Editing a nanobody against a Sphingomonas ACT domain-containing protein

Our target is an ACT domain-containing protein from unclassified Sphingomonas: MRAAHHPAPAPGLHRATTTLVGVTTSCPSGLMRVLDAVLVTGGVPTQIAVRRAAASFRFSVVVADSAASPDRLRNRIAQIVGVRVVAARA

We start from this nanobody, numbered sequentially along its chain: QVQLQESGGGLVQAGGSLRLSCAAAGRNFIILDMGWFRQAPGKEREFVGTMDWVDGITYYADSVKGRFIISRDNAKNTVYLQMNSLKPEDTAVYYCAADVYRLGRYRFYDYWGQGTQVTVSS

Predicted complex (target, then binder):
């Protein structure tokens, strides 16, 4: 018997882009790990920007076609050592 | 577009205090840091201090450490500079600056305010 659960969105239904903005203490290695995590979700980076600051590198990655929601992408990226996520927005 | 607006400058006696404010206005942007620079007449602009907007950590020039305190109000996109124990050599035009990511342009930009005069009389 199926309880009246609110269904979660299925993977692959999210066609919107996600913009990841963050900071890394290492470049290119930190950024490459962010891109790898994006690729693991099936995401396609369509725009990548980086700017050096005094103590860190600021980055953005615009991701299309990811099976992961913005929150799941944020959580996955946040586990990378030396990387902090400022925003993950659809 | 993002606009920075400073306020709070003025004339103060040596040993006094003054608080500057700078608000960032606009849409579709993410602040990465905000801070302060200053320029005295006939001199190059120099770094005063900044706050990393991600974790709130502050950085200061040696000349102001212990006397100046940067704080913020996240809800208002506003950075503050509390200046204590002011000296005549602190006299300058103080500029607010921010490193910002614009979502609609997908690019990082530096924005600057117009400056506010601080004069410390001996």
């Amino acid at each position: 018997m199926r309880a009246a659960h609110h269904p979660a969105p299925a993977p692959g239904l999210h066609r919107a882009t996600t913009t990841l903005v963050g900071v890394t203490t290492s470049c290119p290695s930190g950024l490459m790990r962010v891109l790898d995590a994006v690729l693991v979700t099936g995401g396609v980076p369509t725009q990548i920007a980086v700017r050096r600051a005094a103590a860190s590198f600021r980055f953005s990655v615009v991701v299309a076609d990811s099976a992961a929601s913005p929150d799941r992408l944020r959580n996955r990226i946040a586990q990378i050592v030396g990387v902090r996520v400022v925003a993950a927005r659809a | 577009q993002v606009q920075l607006q400073e306020s709070g400058g003025g004339l103060v006696q040596a040993g006094g205090s003054l608080r500057l404010s700078c608000a960032a206005a606009g849409r579709n942007f993410i602040i990465l840091d905000m801070g302060w620079f200053r320029q005295a007449p006939g001199k190059e602009r120099e770094f005063v201090g900044t706050m990393d907007w991600v974790d709130g950590i502050t950085y200061y020039a040696d000349s102001v450490k212990g006397r100046f305190i940067i704080s913020r109000d996240n809800a208002k996109n506003t950075v503050y500079l509390q200046m204590n124990s002011l000296k005549p050599e602190d006299t300058a035009v103080y500029y607010c600056a921010a490193d910002v990511y614009r979502l609609g342009r997908y690019r990082f930009y530096d924005y600057w305010g117009q400056g506010t005069q601080v004069t410390v009389s001996s």

The structures and effects described here are computed predictions, plausible but not verified by measurement.

The D33→Y/D52→K/F108→T variant, set against the starting design, our first reference, is predicted to be a far weaker binder. In the reference, binder D33 and D52 form salt bridges with target R58 and R84, respectively, while F108 in CDR3 lies across target A49, V50, R51, R58 and F59. The variant removes one negative charge, reverses another and gives up that ring, and it cannot be placed reliably on the target. Any of these changes could be responsible.

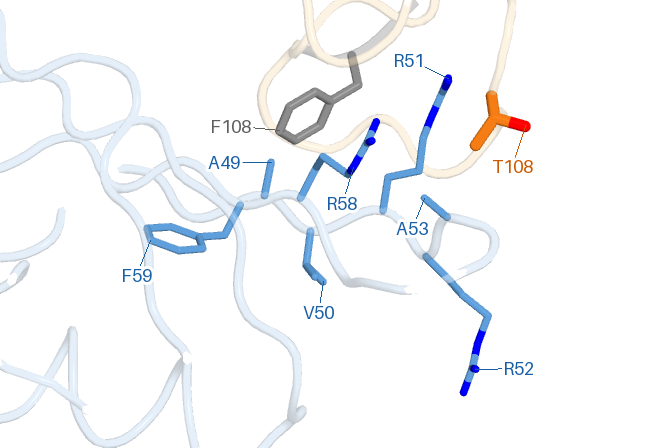
F108→T, overlaid on the reference pose near target A49, R51, R58 and F59, with the old side chain gray, the new one orange and target residues blue. Each close-up shows one of several predicted models, with close polar atoms joined by dashes; the description keeps to bonds found in a majority of the models.

Following D33→S/D99→F/Y106→F, the complex shows severely impaired predicted binding. Binder D99 normally pairs with target R51 and R58, so together with D33 we lose two acids facing these arginines. Binder Y106, which rests on target Q47 and V62, loses only its hydroxyl. No dependable arrangement emerges, and the lost charges seem the likelier cause.

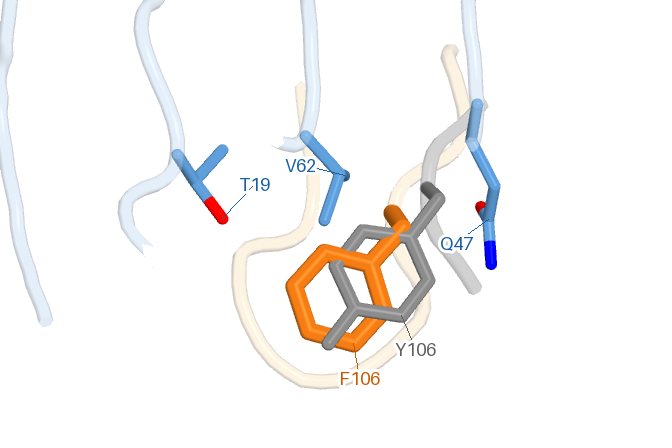
Y106→F beside target T19, Q47 and V62.

The D55→S/D99→E/L103→F variant's engagement with the target likely intensifies. Binder S55 gives up a salt bridge to target R84, but the longer E99 keeps both bridges to target R51 and R58. F103 covers target V21 as well as the T19 and R89 that leucine reached. Elsewhere, binder N28 gains a hydrogen bond to target R89 and binder V54 a backbone hydrogen bond to target R84, while binder D33 loses its bridge. Broader packing with the arginine pairing at 99 preserved may explain the gain. We carry all three edits into the new reference.

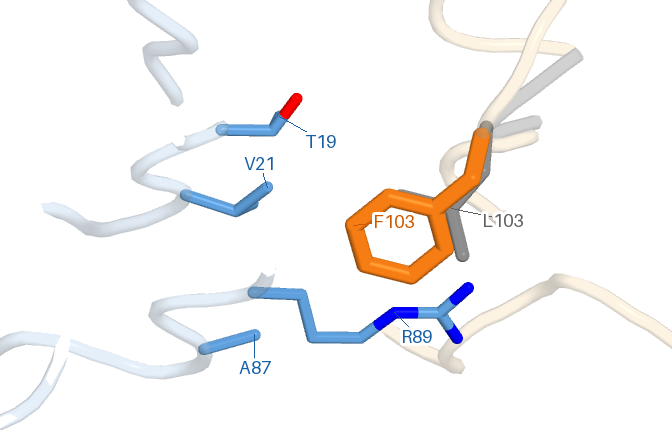
L103→F among target T19, V21, A87 and R89.

Now we make the change S55→G/Y109→A, and the predicted outcome for binding is a steep decline. Binder S55 only grazes target R84, as Y109 does target R51, so the contacts do not explain why the complex becomes so uncertain. Glycine might loosen CDR2, but that is conjecture.

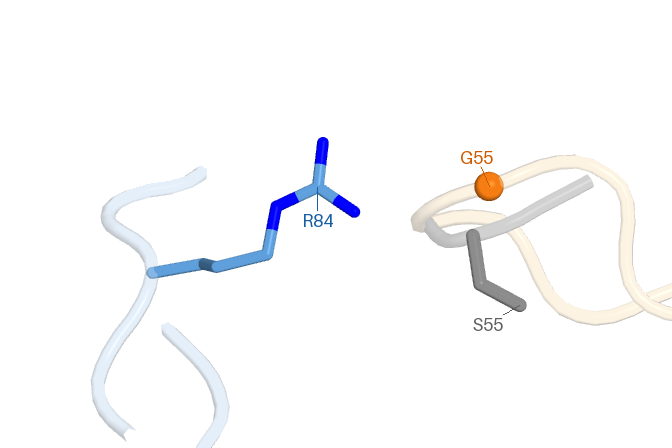
S55→G near target R84, overlaid on the reference pose.

In this binder, L32→I/F103→P is predicted to reduce binding sharply. Binder L32 lies against target R58 and makes a backbone hydrogen bond to it, which a side chain branched closer to the backbone could disturb. Proline removes the ring covering target T19, V21 and R89 and constrains CDR3. With no trustworthy structure for the variant, both explanations stay open.

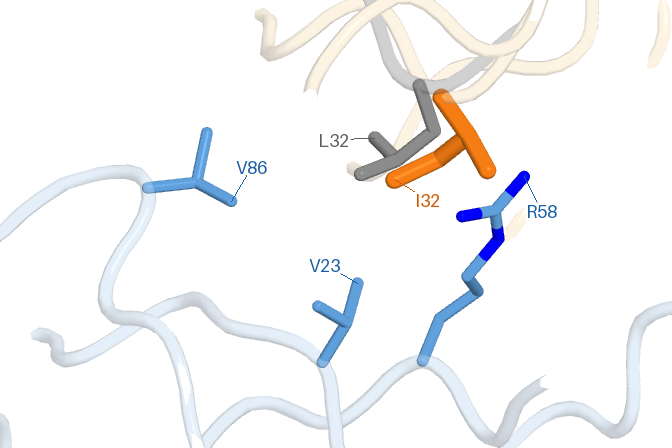
L32→I near target V23, R58 and V86, overlaid on the reference pose.

All told, the Y101→I/F108→D/D110→G variant is expected to bind much more weakly. Binder Y101 sits on target T19, V21 and S60 and hydrogen-bonds to that serine, F108 covers the neighboring strand surface, and D110 pairs with target R51. We lose two rings and a salt bridge while putting a charge on a partly nonpolar patch, which is plausibly why the variant finds no settled position.

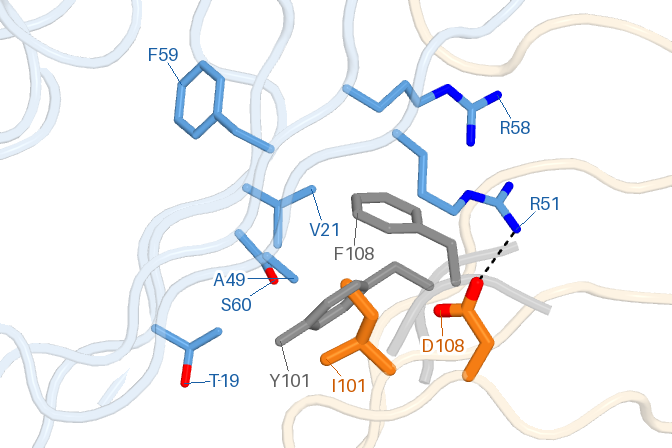
F108→D/Y101→I with target T19, V21, A49, R51, R58, F59 and S60.

The D33→K/F108→L variant, set against the reference, is a far weaker binder in the prediction, with no clear binding geometry. Binder D33 now hardly reaches target R58, but a lysine there would bring like charges together. Leucine keeps position 108 hydrophobic, yet may not replace a flat ring spread between target A49, R51 and F59.

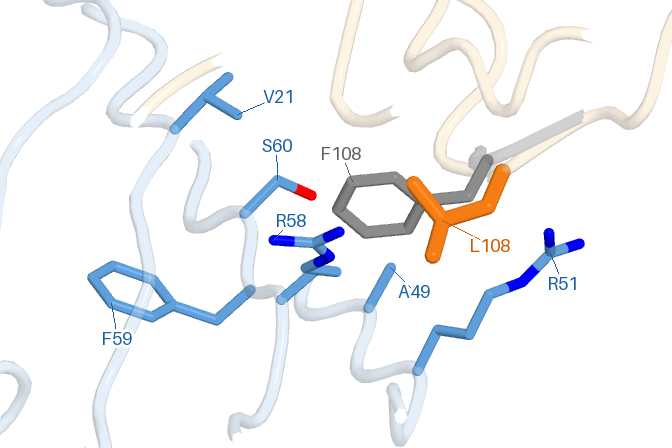
F108→L on the reference pose, near target A49, R51, R58 and F59.

Following S55→G/Y59→N/D110→R, the modelled complex shows badly impaired binding. Binder S55 and Y59 make only glancing contact, with target R84 and A55 respectively. The more obvious suspect is position 110, where an acid paired with target R51 becomes an arginine that should repel it. Still, the variant's placement is unreliable, and S55→G has already appeared in another large loss.

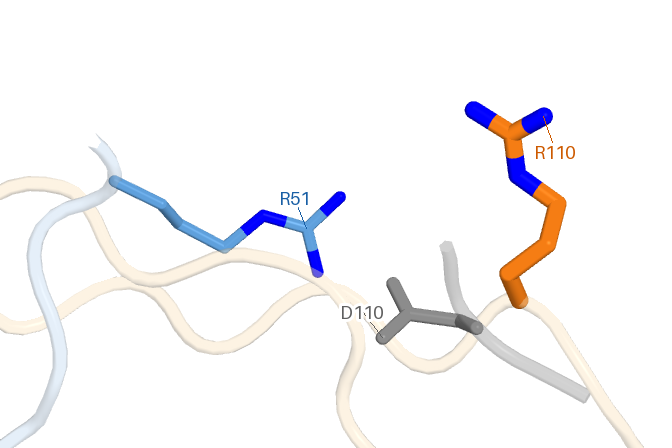
D110→R and target R51, shown on the reference pose.

The I30→V/S55→T/Y101→T variant's engagement with the target likely fades a great deal. Valine shortens binder I30, which touches target V21 and V86, and the edit at 55 alters a marginal contact. Threonine at 101 keeps a hydroxyl but probably cannot span target T19, V21 and S60 as tyrosine does. We have no credible new contacts against which to check that reading.

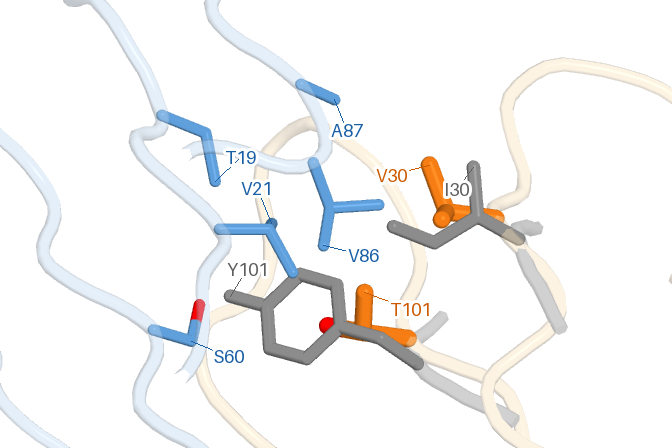
Y101→T/I30→V with target T19, V21, S60, V86 and A87.

Next we make the change N28→D/Y109→A, and the computed outcome for binding is an improvement. In CDR1, the hydrogen bond from binder N28 to target R89 becomes a salt bridge from D28. Position 109 stays at the fringe of target R51, while binder E99 gains packing against that arginine and F108 loses its backbone hydrogen bond to it. The new charge pair is an attractive explanation, though it is not tested alone. Both edits enter the reference. Since alanine at 109 is acceptable here, suspicion for the earlier S55→G/Y109→A loss shifts toward the glycine or the combination.

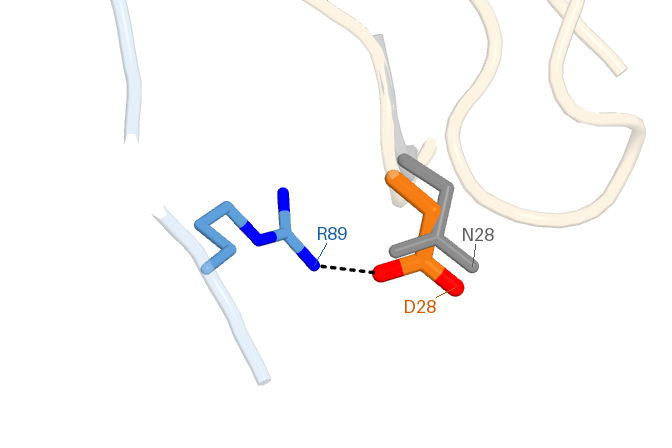
N28→D beside target R89.

In this binder, F103→Y/F108→L greatly reduces predicted binding. Binder F103 now contacts target T19, V21, A87 and R89, where an added hydroxyl might be hard to accommodate. F108 contacts target A49, R51, R58, F59 and S60. For the second time, a variant with leucine at 108 has no convincing fit, which suggests that the ring matters, although another edit accompanies it each time.

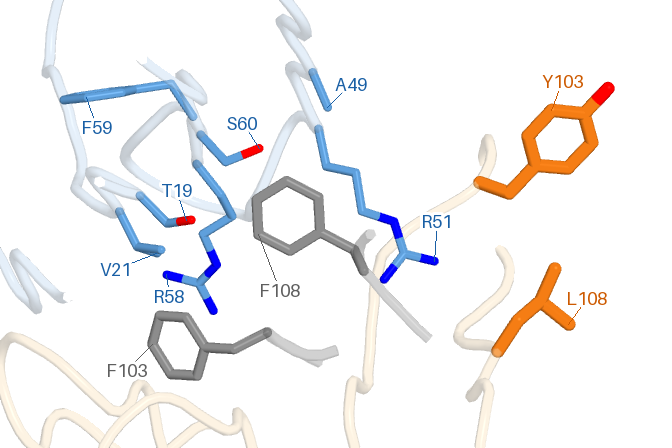
F108→L/F103→Y on the reference pose, near target T19, V21, A49, R51 and F59.

All told, the D33→E/D52→F variant is predicted to bind far more weakly. In the current reference, binder D52 pairs with target R58. E33 takes over that salt bridge, while F52 only brushes the arginine. But the binder shifts: L32 loses its backbone hydrogen bond to target R58, and V54 loses both its packing on target V23 and its backbone hydrogen bond to target R84. A replacement bridge apparently cannot make up for unsettling the neighbors.

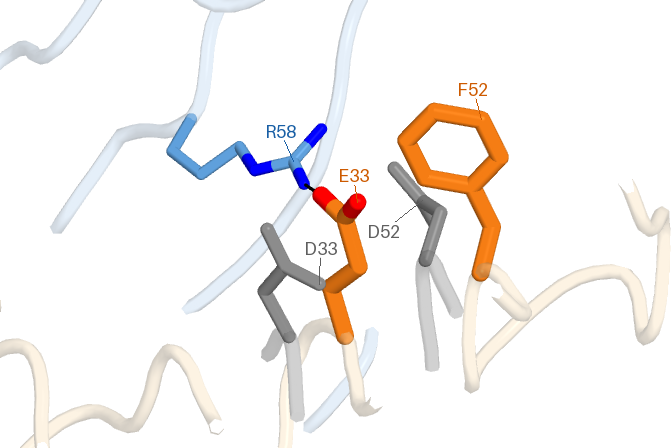
D33→E/D52→F around target R58.

The I30→V/R102→D variant, set against the reference, is a stronger predicted binder. Binder V30 keeps contact with target V86 but lets go of V21, and neither residue at 102 touches the target consistently. Binder Y106 gains a backbone hydrogen bond to target Q47, while Y101 loses its hydrogen bond to target S60. These contacts do not clearly explain the gain; perhaps a more negative CDR3 suits this arginine-rich surface at a distance. We take both edits forward, and I30→V now looks a less likely cause of the earlier loss that included Y101→T.

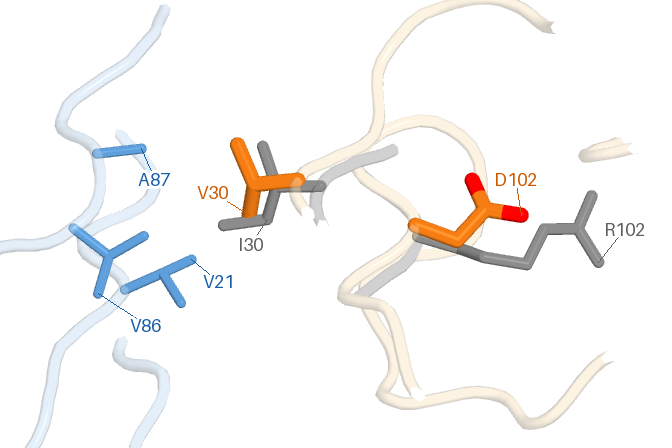
I30→V/R102→D with target V21, V86 and A87.

Following E99→Y/Y101→N, the complex is predicted to show greatly impaired binding, and its geometry becomes uncertain. Tyrosine cannot supply the charge with which binder E99 holds target R51 and R58. Asparagine at 101 offers a small polar group where a ring lay over target T19, V21 and S60. Either loss might be enough.

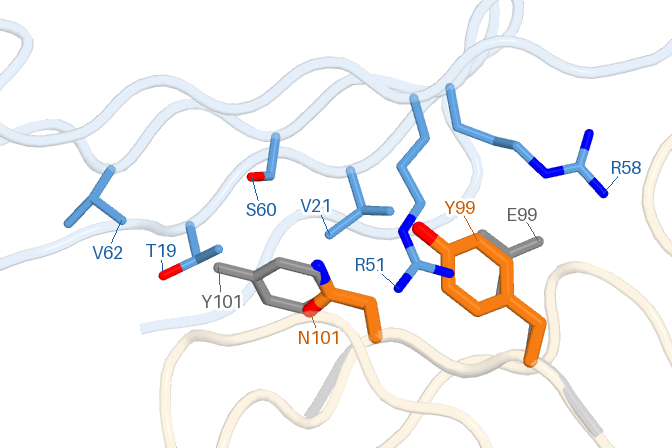
E99→Y/Y101→N on the reference pose, near target T19, V21, R51, R58 and S60.

The E99→N/Y106→W/D110→E variant's engagement likely falls away sharply. Again binder position 99 loses its charge. Tryptophan adds bulk where Y106 meets target Q47 and V62, and glutamate lengthens the acid paired with target R51. No reliable structure separates these effects, but every variant lacking an acid at 99 has fared much worse.

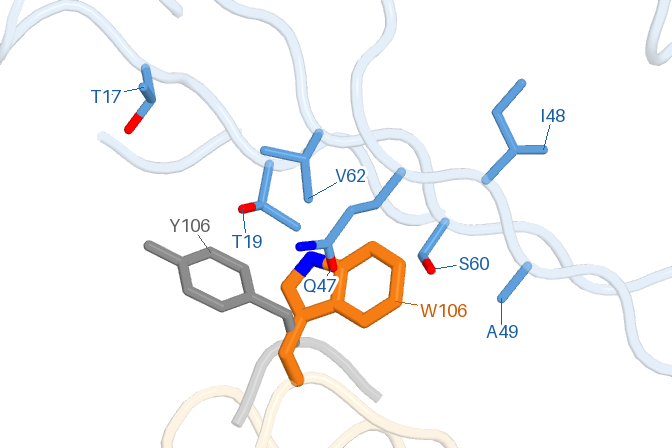
Y106→W near target T19, Q47, A49 and V62.

We then make the change L32→Y/F103→K, and the expected outcome for binding is a large decline. Tyrosine may crowd the place where binder L32 meets target R58 and V86. Lysine at 103 takes the ring off target T19, V21 and A87 and brings a positive charge toward target R89. Both are inferences from the reference, since the variant has no well-defined position.

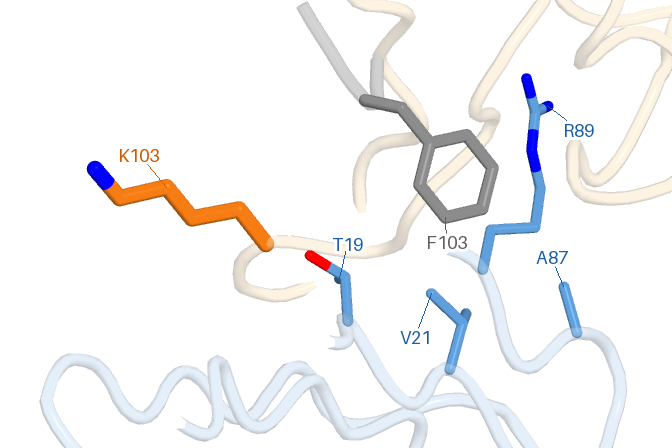
F103→K on the reference pose, among target T19, V21, A87 and R89.

In this binder, D28→N/F108→Y reduces predicted binding. Binder N28 scarcely reaches target R89, so that salt bridge is gone. Y108 still rests on target R51 and S60 and adds a hydrogen bond to the backbone of target F59, but no longer packs against A49, R58 or F59. Binder D110 also loses its bridge to target R51. The new hydrogen bond seems too little compensation, although the drop is milder than the others.

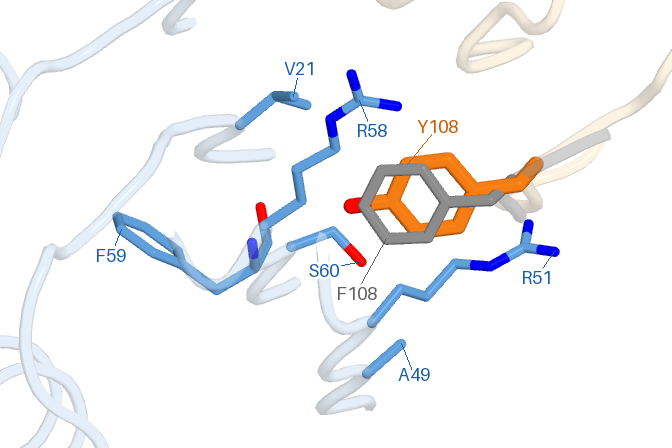
F108→Y with target V21, A49, R51, R58, F59 and S60.

Our best design therefore carries N28→D/I30→V/D55→S/D99→E/R102→D/L103→F/Y109→A. It has a confidently modelled interface and is predicted to bind far better than the start.

Its sequence is: QVQLQESGGGLVQAGGSLRLSCAAAGRDFVILDMGWFRQAPGKEREFVGTMDWVSGITYYADSVKGRFIISRDNAKNTVYLQMNSLKPEDTAVYYCAAEVYDFGRYRFADYWGQGTQVTVSS

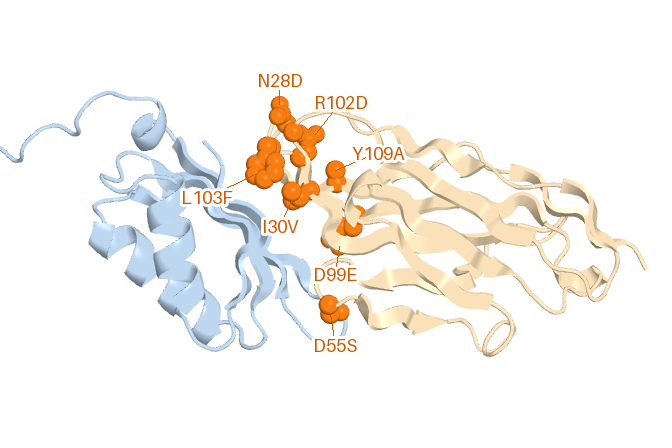
The whole final complex, with the target pale blue, the binder pale orange and side chains that differ from the start as orange spheres.

So what does this target want? It presents a face of strands where small side chains lie among arginines, and the predictions favor a binder that covers the former with rings and meets the latter with acids. The acids are binder D28 for target R89, D52 for R58, D110 for R51, and E99 for both R51 and R58. The rings come mainly from CDR3: Y101 and F103 over target T19 and V21, Y106 against target V62, and F108 across target A49, R51 and R58 through S60. Around them, compact hydrophobic residues in the binder complete the fit, with V30 and L32 on target V86 and V54 on target V23 and R84, while binder Y59 touches the target loop at A54.

The predictions leave room for change at binder positions 30, 102 and 109. They argue against adding positive charge near the target's arginines, neutralizing position 99, trading the CDR3 rings for nonaromatic side chains and, more tentatively, placing glycine at 55. Because every variant combines edits, they support this overall pattern more firmly than any single substitution.